Designing a nanobody against a ribonuclease P protein

A phenylalanine on a helix, next to a strand and a lysine-bearing loop, marks this site on the protein component of ribonuclease P from an unclassified Bacillota bacterium. All structures and changes in binding described here come from computation, and none has been measured.

The target sequence is: MKKYETIKEHKKFDYIIHKCPYKKSNSFIIYNKESDFNYPRFGIAVSKKLGNAVTRNRAKRVVRELIHNNKKLFKNNKDYIIIIKKGLLDLSYKELTDELIKTLR

The starting nanobody is: QVQLVESGGGLVQAGGSLRLSCAASGFTGDLPIIAWYRQAPGKEREWVAAIILEVGFTRYADSVKGRFTISRDNAKNTVYLQMNSLKPEDTAVYYCNVVDKYEGGGQREYWGQGTQVTVSA

Backbone model:
Amino acid sequence: MKKYETIKEHKKFDYIIHKCPYKKSNSFIIYNKESDFNYPRFGIAVSKKLGNAVTRNRAKRVVRELIHNNKKLFKNNKDYIIIIKKGLLDLSYKELTDELIKTLR
Amino acid sequence: QVQLVESGGGLVQAGGSLRLSCAASGFTGDLPIIAWYRQAPGKEREWVAAIILEVGFTRYADSVKGRFTISRDNAKNTVYLQMNSLKPEDTAVYYCNVVDKYEGGGQREYWGQGTQVTVSA
């Protein structure tokens, strides 16, 4: 995931979570919002309740790889916030890929 | 019907602490978000902190990060705002807010009546 594809603004992150539509599964809550950028942008978040810092960082890394490998599922001119749920920890990468496809459909 | 009741406001000296409570019930959506906002005299209402109840994910405004903690009671639909190291600039009416979201779009927003927090120098 490229640096320019990352949502850095705290206020935009919070606005999206409060005001924008979402879809969810056992592994993800995925918010989306229209944007002016001709590429998708991403924010990835995880609750401290998911696990310790090592576990949380691994989970974020898995989601970054999912985004990178499945870029076509995400639309240009959209900002996405992905909140990781505990269910992610129970699935293989292939299972997570299938779940991501189903969630975004 | 959604109901919101705030409590716990009051007068405290700078450096002190207060805990606000928001008793919130009646949600019919599947992803409620509870937040605290505050409004000082002559200023716009500003966001302070939020929690996504399903996952316990929390966010804070930069002005309160490290000093305030939003949490929930596991046994009750009550959300707390623990405010530590209070400053005179934290003086405001604090409002509980609920965004009750539905999969597929729709959402409903509810506000409490507010509770006054006054921090003296």
């Amino acid at each position: 995931m490229k640096k320019y594809e990352t949502i850095k603004e705290h206020k935009k992150f919070d606005y999206i979570i409060h005001k924008c539509p979402y879809k969810k599964s056992n592994s993800f809550i995925i918010y989306n919002k229209e944007s002016d950028f001709n590429y998708p942008r991403f924010g990835i978040a995880v609750s401290k309740k998911l696990g310790n810092a090592v576990t949380r960082n691994r989970a974020k890394r898995v989601v970054r790889e999912l985004i990178h490998n499945n870029k076509k599922l995400f639309k240009n001119n959209k900002d996405y916030i992905i909140i990781i749920k505990k269910g992610l920890l129970d699935l293989s990468y292939k299972e997570l890929t299938d779940e991501l496809i189903k969630t975004l459909r | 019907q959604v109901q919101l009741v705030e409590s716990g406001g009051g007068l405290v000296q700078a450096g002190g602490s207060l805990r606000l409570s928001c008793a919130a019930s009646g949600f019919t959506g599947d992803l409620p978000i509870i937040a605290w906002y505050r409004q000082a005299p002559g200023k716009e209402r500003e966001w302070v902190a939020a929690i996504i109840l399903e996952v316990g994910f929390t966010r804070y405004a930069d002005s309160v990060k490290g000093r305030f903690t939003i949490s929930r009671d596991n046994a009750k639909n009550t959300v707390y705002l623990q405010m530590n190291s209070l400053k005179p600039e934290d003086t405001a009416v604090y409002y509980c807010n609920v965004v009750d979201k539905y999969e597929g779009g729709g959402q409903r927003e509810y506000w409490g009546q507010g509770t006054q927090v006054t921090v003296s120098a």

Numbering runs sequentially along each chain, without an antibody scheme. The phenylalanine is the target's F13, and its helix also presents D14, I17, H18 and K19. The target's strands contribute Y22, K24, I29, Y31, A45 and I83, with S47, K49 and K85 nearby. Each candidate is built from the best design so far and compared with it, and replacements always refer to the nanobody.

Candidate 1 is I33V+V55Y. In CDR1, I33 rests against the target's I17 and H18, while V55 in CDR2 touches the target's I29 and hydrogen-bonds through its backbone to S47. Computed binding goes down. No reliable pose emerges, so the cause is uncertain, though tyrosine may be too bulky for the space valine fills.

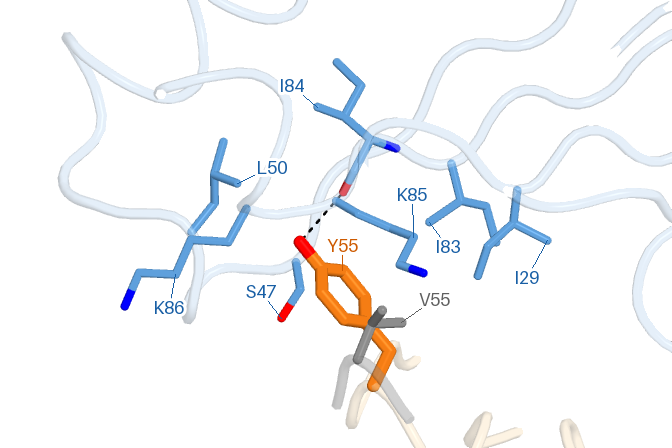
V55Y is shown near the target's I29, S47 and K85, with the old side chain gray, the new one orange and target residues blue. These views use one predicted model apiece and draw its polar contacts as dashes; a bond that most other predictions lack is treated as absent in the text.

Candidate 2, D30W+V55D, replaces the same valine together with D30 of CDR1, which hydrogen-bonds to the target's Y22 and K24 and forms a salt bridge with K24. The pair is predicted to be damaging, and the complex cannot be modelled with confidence. Losing a charge partner for that lysine and putting a carboxylate beside the target's nonpolar I29 could both contribute.

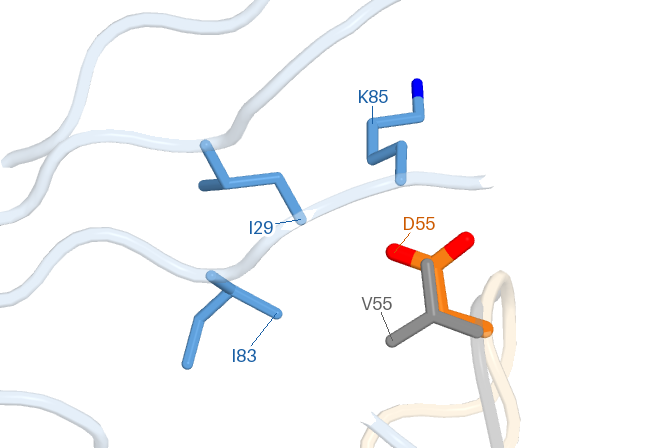
V55D is shown with the target's I29, I83 and K85.

Candidate 3 is I33V+R59G. I33 lies on the target's I17 and H18. R59, in CDR2, hydrogen-bonds to the target's H10, leans on F13 and D14, and pairs its charge with D14. Computed binding goes up, and this becomes the best design so far. V33 keeps the contact with I17, G59 only grazes F13, and the nanobody's framework W47 now reaches F13. Smaller side chains may let the helix settle closer, although neither replacement is isolated. Since I33V appears in an improved design, V55Y becomes the likelier problem in candidate 1.

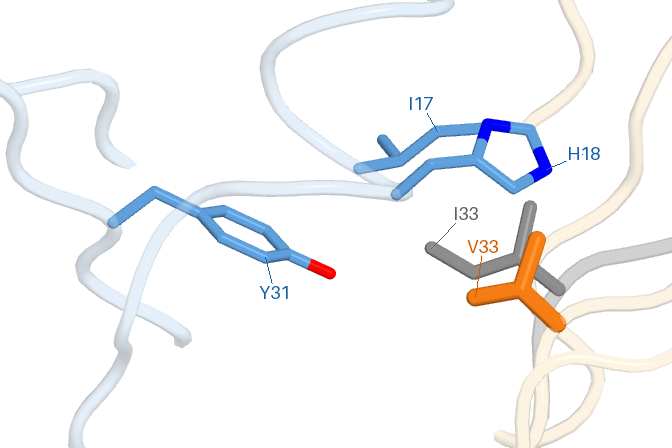
I33V is shown with the target's I17, H18 and Y31.

Candidate 4, E54Y+T58V, changes two CDR2 residues. E54 forms salt bridges with the target's K24 and K85, whereas T58 merely brushes F13. The predicted damage is large, with no dependable pose to inspect. Removing a negative charge from beside these lysines is the more obvious suspect, but T58V cannot be cleared.

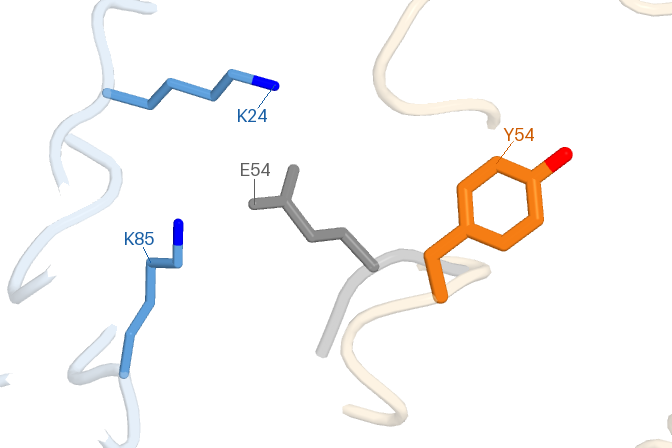
E54Y is shown with the target's K24 and K85.

Candidate 5 is L31F+A50F. L31 of CDR1 nestles against the target's Y22, I29 and Y31, and A50 of CDR2 lies just within reach of F13, I17 and H18. Computed binding goes down sharply. The model finds no convincing placement, perhaps because one or both rings need more room than these positions offer.

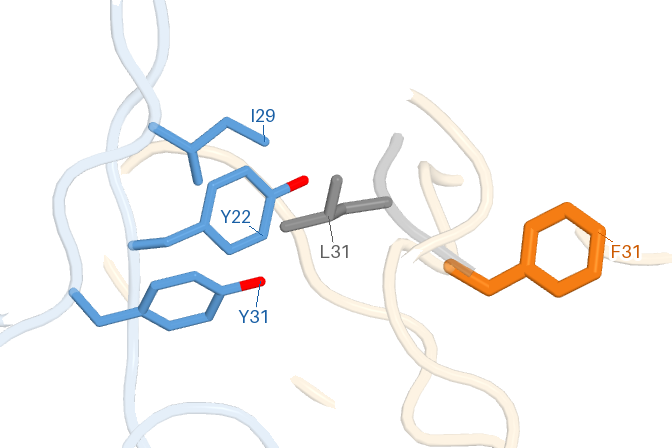
L31F is shown with the target's Y22, I29 and Y31.

Candidate 6, G59L, puts a side chain where glycine scarcely meets the target's F13. The replacement is predicted to be tolerated, with essentially no change, and is not carried forward. L59 lies against the target's F13 and D14, and the nanobody's W47 gains a hydrogen bond to D14. However, the nanobody's W47 and F57 both lose their packing on F13, so gains and losses may cancel.

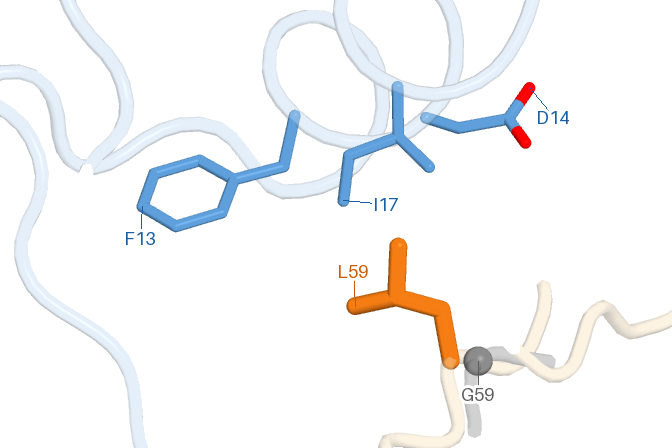
G59L is shown with the target's F13, D14 and I17.

Candidate 7 is I34V+G56D. I34 in CDR1 has no persistent target contact, and G56 in CDR2 now only skims the target's S47. Together they are predicted to be advantageous, and both join the best design so far. D56 makes a backbone hydrogen bond to the target's S47, rests against K49 and forms a salt bridge with it. V34 still makes no steady contact. The new charge pair is the natural explanation, though an indirect effect of V34 remains possible.

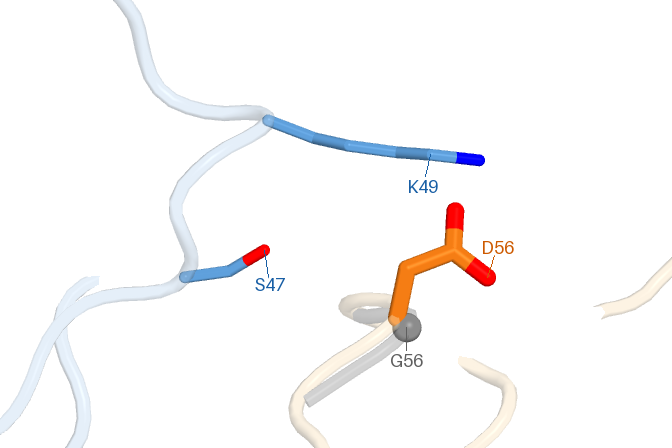
G56D is shown with the target's S47 and K49.

Candidate 8, D30F+E54D, alters both acids that face the target's K24. D30 also hydrogen-bonds to the target's Y22, and E54 also pairs with K85. Computed binding goes down steeply, and no trustworthy pose remains. Removing one carboxylate while shortening the other may leave this positive patch poorly matched.

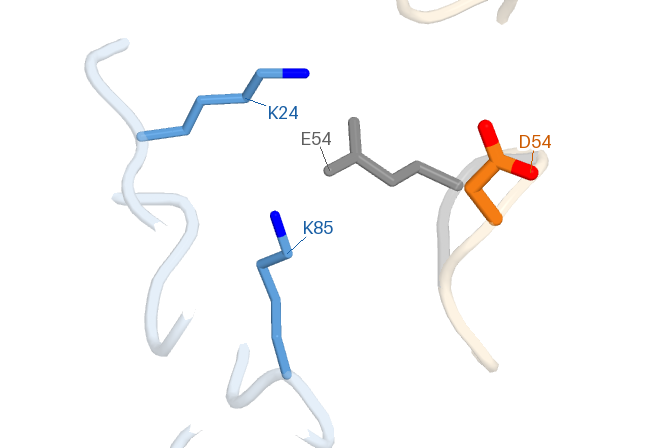
E54D is shown with the target's K24 and K85, the variant laid onto the earlier design's pose.

Candidate 9 is F57H+G59I. F57 in CDR2 sits among the target's F13, A45, V46, S47 and I83, while G59 hardly reaches F13. This combination is predicted to be damaging. H57 makes only glancing contacts, I59 touches the target's I17, and the nanobody's D56 loses its backbone bond to S47. A smaller, more polar ring probably fills this largely nonpolar hollow less well, although isoleucine may share the blame.

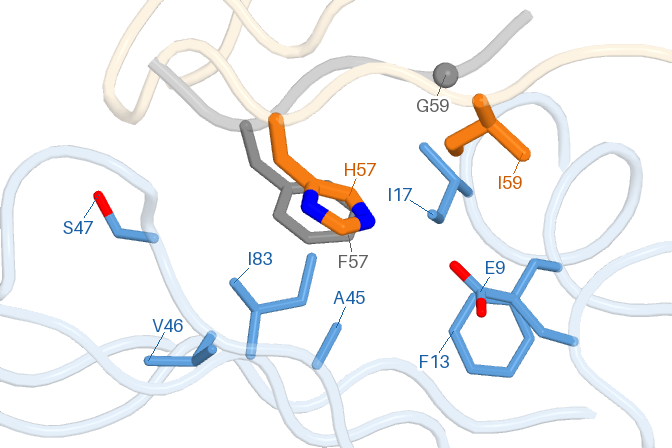
F57H+G59I is shown with target residues including F13, I17, A45, V46 and I83.

Candidate 10 is V55F+D56E. V55 touches the target's I29 and K85, D56 pairs with K49, and both bond through their backbones to S47. The result is a large drop in computed binding. F55 keeps valine's contacts, and E56 keeps the salt bridge but loses the bond to S47. Elsewhere, the nanobody's D30 and E54 loosen their hold on the target's K24, and its L31 leaves Y31. The larger side chains may displace neighboring parts of the interface.

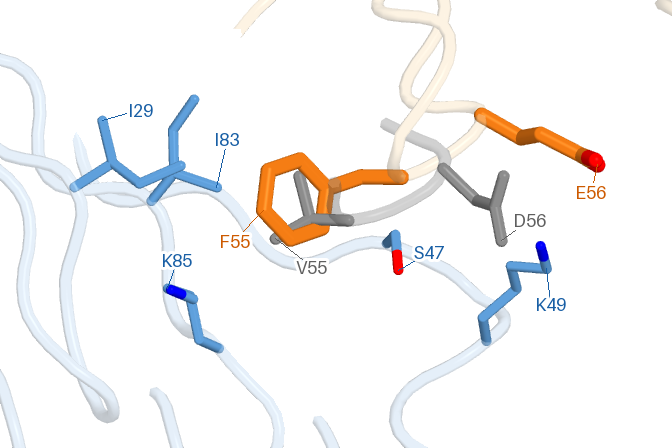
V55F+D56E is shown with the target's I29, S47, K49, I83 and K85.

Candidate 11 is E54D alone, at the glutamate that lies against the target's K24 and K85 and forms salt bridges with them. Computed binding goes down. D54 keeps the salt bridges but loses the packing, and the nanobody's K101 gives up a hydrogen bond to the backbone of the target's H18. Side-chain length therefore seems to matter as well as charge. The loss is milder than in candidate 8, implying that D30F adds harm there.

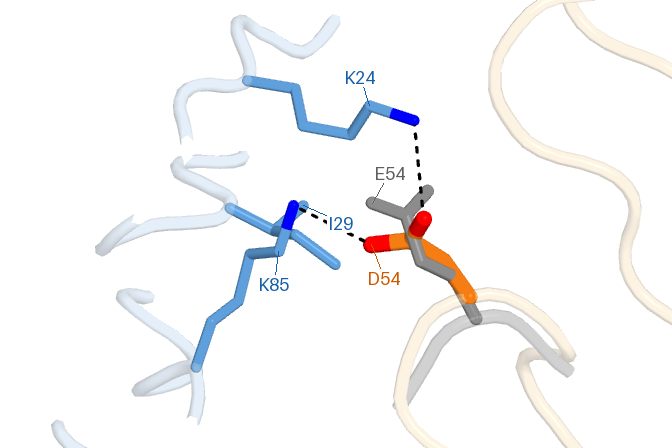
E54D is shown with the target's K24, I29 and K85.

Candidate 12, V55P, changes only the valine that contacts the target's I29, K85 and S47. It is predicted to be severely damaging and yields no credible pose. Proline lacks an amide hydrogen and restricts the backbone, so it may disrupt the bond to the target's S47 or the shape of CDR2.

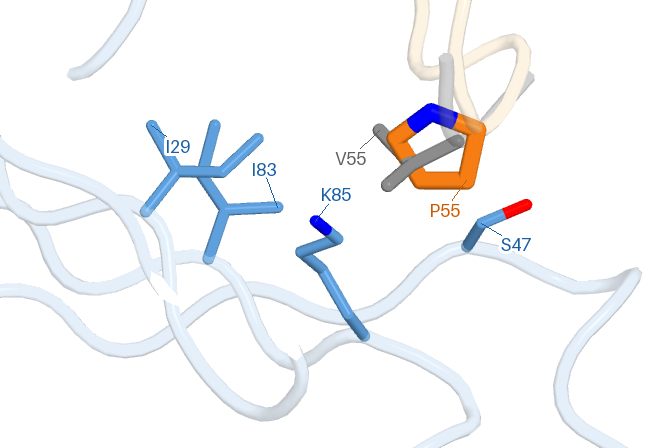
V55P is shown with the target's I29, S47, I83 and K85.

Candidate 13 is D30S+N97Y. D30 engages the target's Y22 and K24, and N97 at the base of CDR3 has only a faint contact with H18. The prediction is that these replacements are damaging. S30 preserves the hydrogen bonds but not the salt bridge or packing. Y97 settles on the target's I17 and H18, while the nanobody's V33, I52 and V99 lose contacts with that helix. Either the missing charge or crowding by tyrosine could be responsible.

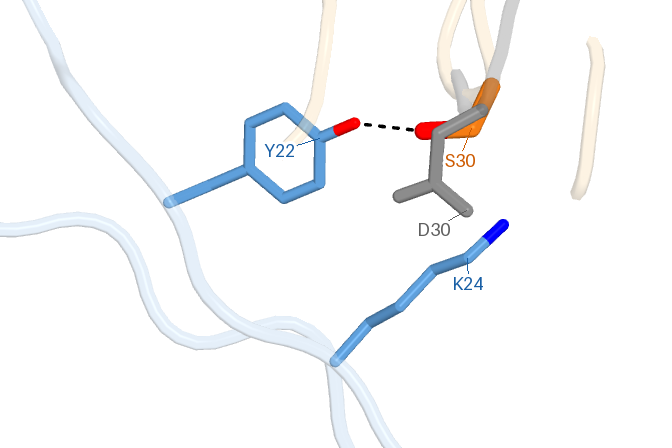
D30S is shown with the target's Y22 and K24.

Candidate 14 is A35Y+K101F. A35 in CDR1 sits at the edge of the target's H18. K101 in CDR3 hydrogen-bonds to the backbone of the target's I17, H18 and C20 and lies against H18 and Y22. Computed binding goes down, and the nanobody adopts a different pose. Y35 meets the target's I16, I17 and K19, and F101 meets Y22 and K23. Phenylalanine cannot donate lysine's hydrogen bonds, but the shifted pose makes the cause hard to assign.

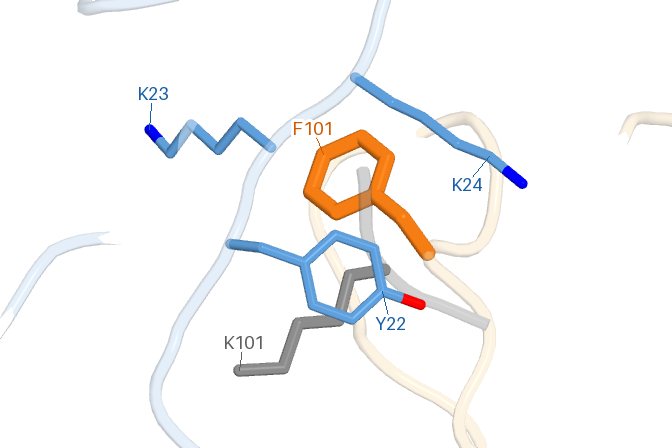
K101F is shown with the target's Y22, K23 and K24, the old binder laid onto the new pose.

Candidate 15, G59N, returns to the glycine that barely reaches the target's F13. The replacement is predicted to be advantageous and enters the best design so far. N59 rests on the target's F13, and the nanobody's N97 gains a hydrogen bond to H18, although its I52 leaves I17. Asparagine may suit this spot because it touches F13 without displacing the nanobody's W47 and F57 from it, as leucine does.

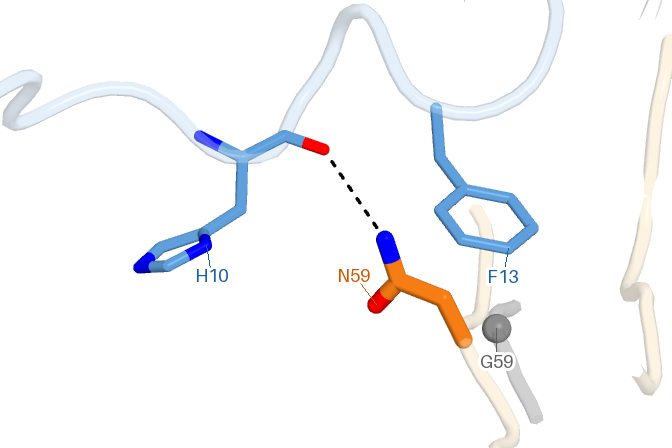
G59N is shown with the target's H10 and F13.

Candidate 16 is V55G+N59E. V55 contacts the target's I29, K85 and S47, and N59 lies on F13. Here computed binding goes down. G55 loses valine's packing and backbone bond, while E59 still touches the target's F13. The emptied space at 55 is a plausible cause, but a new negative charge near the target's D14 might also count.

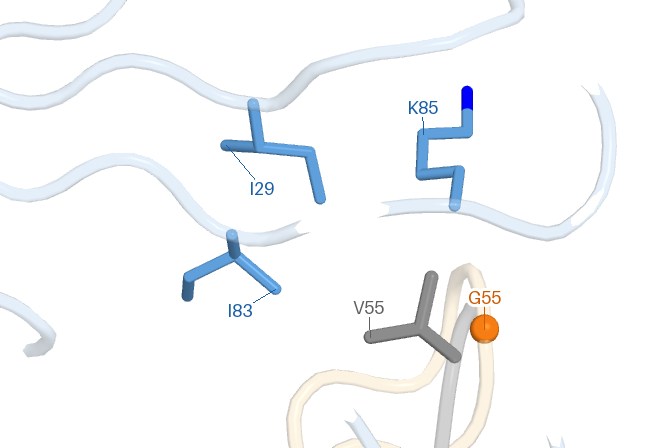
V55G is shown with the target's I29, I83 and K85.

Candidate 17, K101I+E109R, changes two CDR3 residues. K101 bonds to the backbone of the target's I17 and C20 and touches Y22, whereas E109 just grazes H18. The pair is predicted to be highly damaging. I101 loses those bonds and touches the target's K19 instead. R109 bonds to the backbone of the target's H18 but brings positive charge close to K19. Lost anchoring and charge repulsion probably act together.

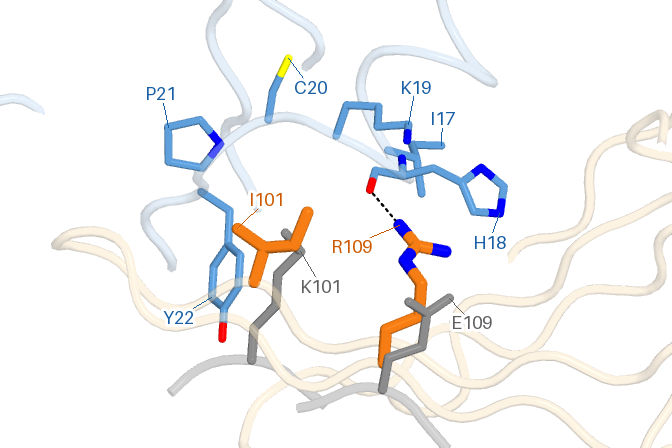
K101I+E109R is shown with the target's I17, H18, K19, C20 and Y22.

The best design overall is candidate 15, which differs from the start by I33V+I34V+G56D+R59N. Its predicted binding is far better than the starting nanobody's, and its interface is modelled with moderate confidence.

Its sequence is: QVQLVESGGGLVQAGGSLRLSCAASGFTGDLPVVAWYRQAPGKEREWVAAIILEVDFTNYADSVKGRFTISRDNAKNTVYLQMNSLKPEDTAVYYCNVVDKYEGGGQREYWGQGTQVTVSA

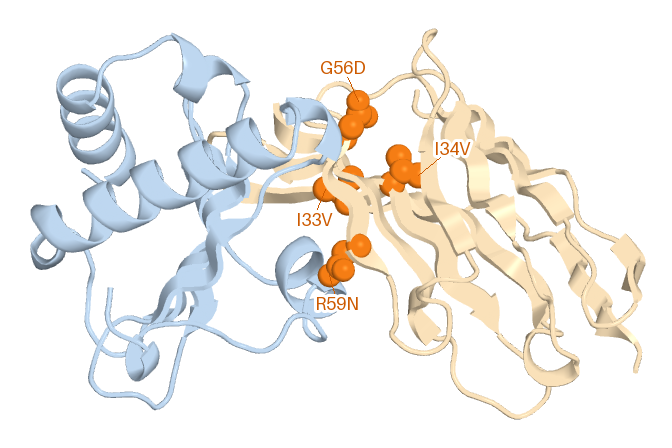
The final complex is shown with the target pale blue, the nanobody pale orange and the side chains that differ from the start as orange spheres.

Against this target, the predictions favor acidic side chains facing the lysines: the nanobody's D30 at the target's K24, E54 at K24 and K85, and D56 at K49. At 54, glutamate is preferred to the shorter aspartate. They also favor closely fitted nonpolar residues, with the nanobody's L31 on the target's Y22, I29 and Y31, V55 on I29, and F57 between F13 and I83. The backbone at the nanobody's 55 and 56 should remain able to bond to the target's S47.

Along the target's helix, the predictions favor the compact V33 and N59, with the nanobody's W47 against the target's F13 and D14. The nanobody's K101 supplies hydrogen bonds to the target backbone where that helix ends. The things to avoid are proline at 55 and, less certainly because they come from paired replacements, other departures from valine there, new aromatic bulk at close-fitting positions, loss of the acids or of K101, and positive charge beside the target's K19.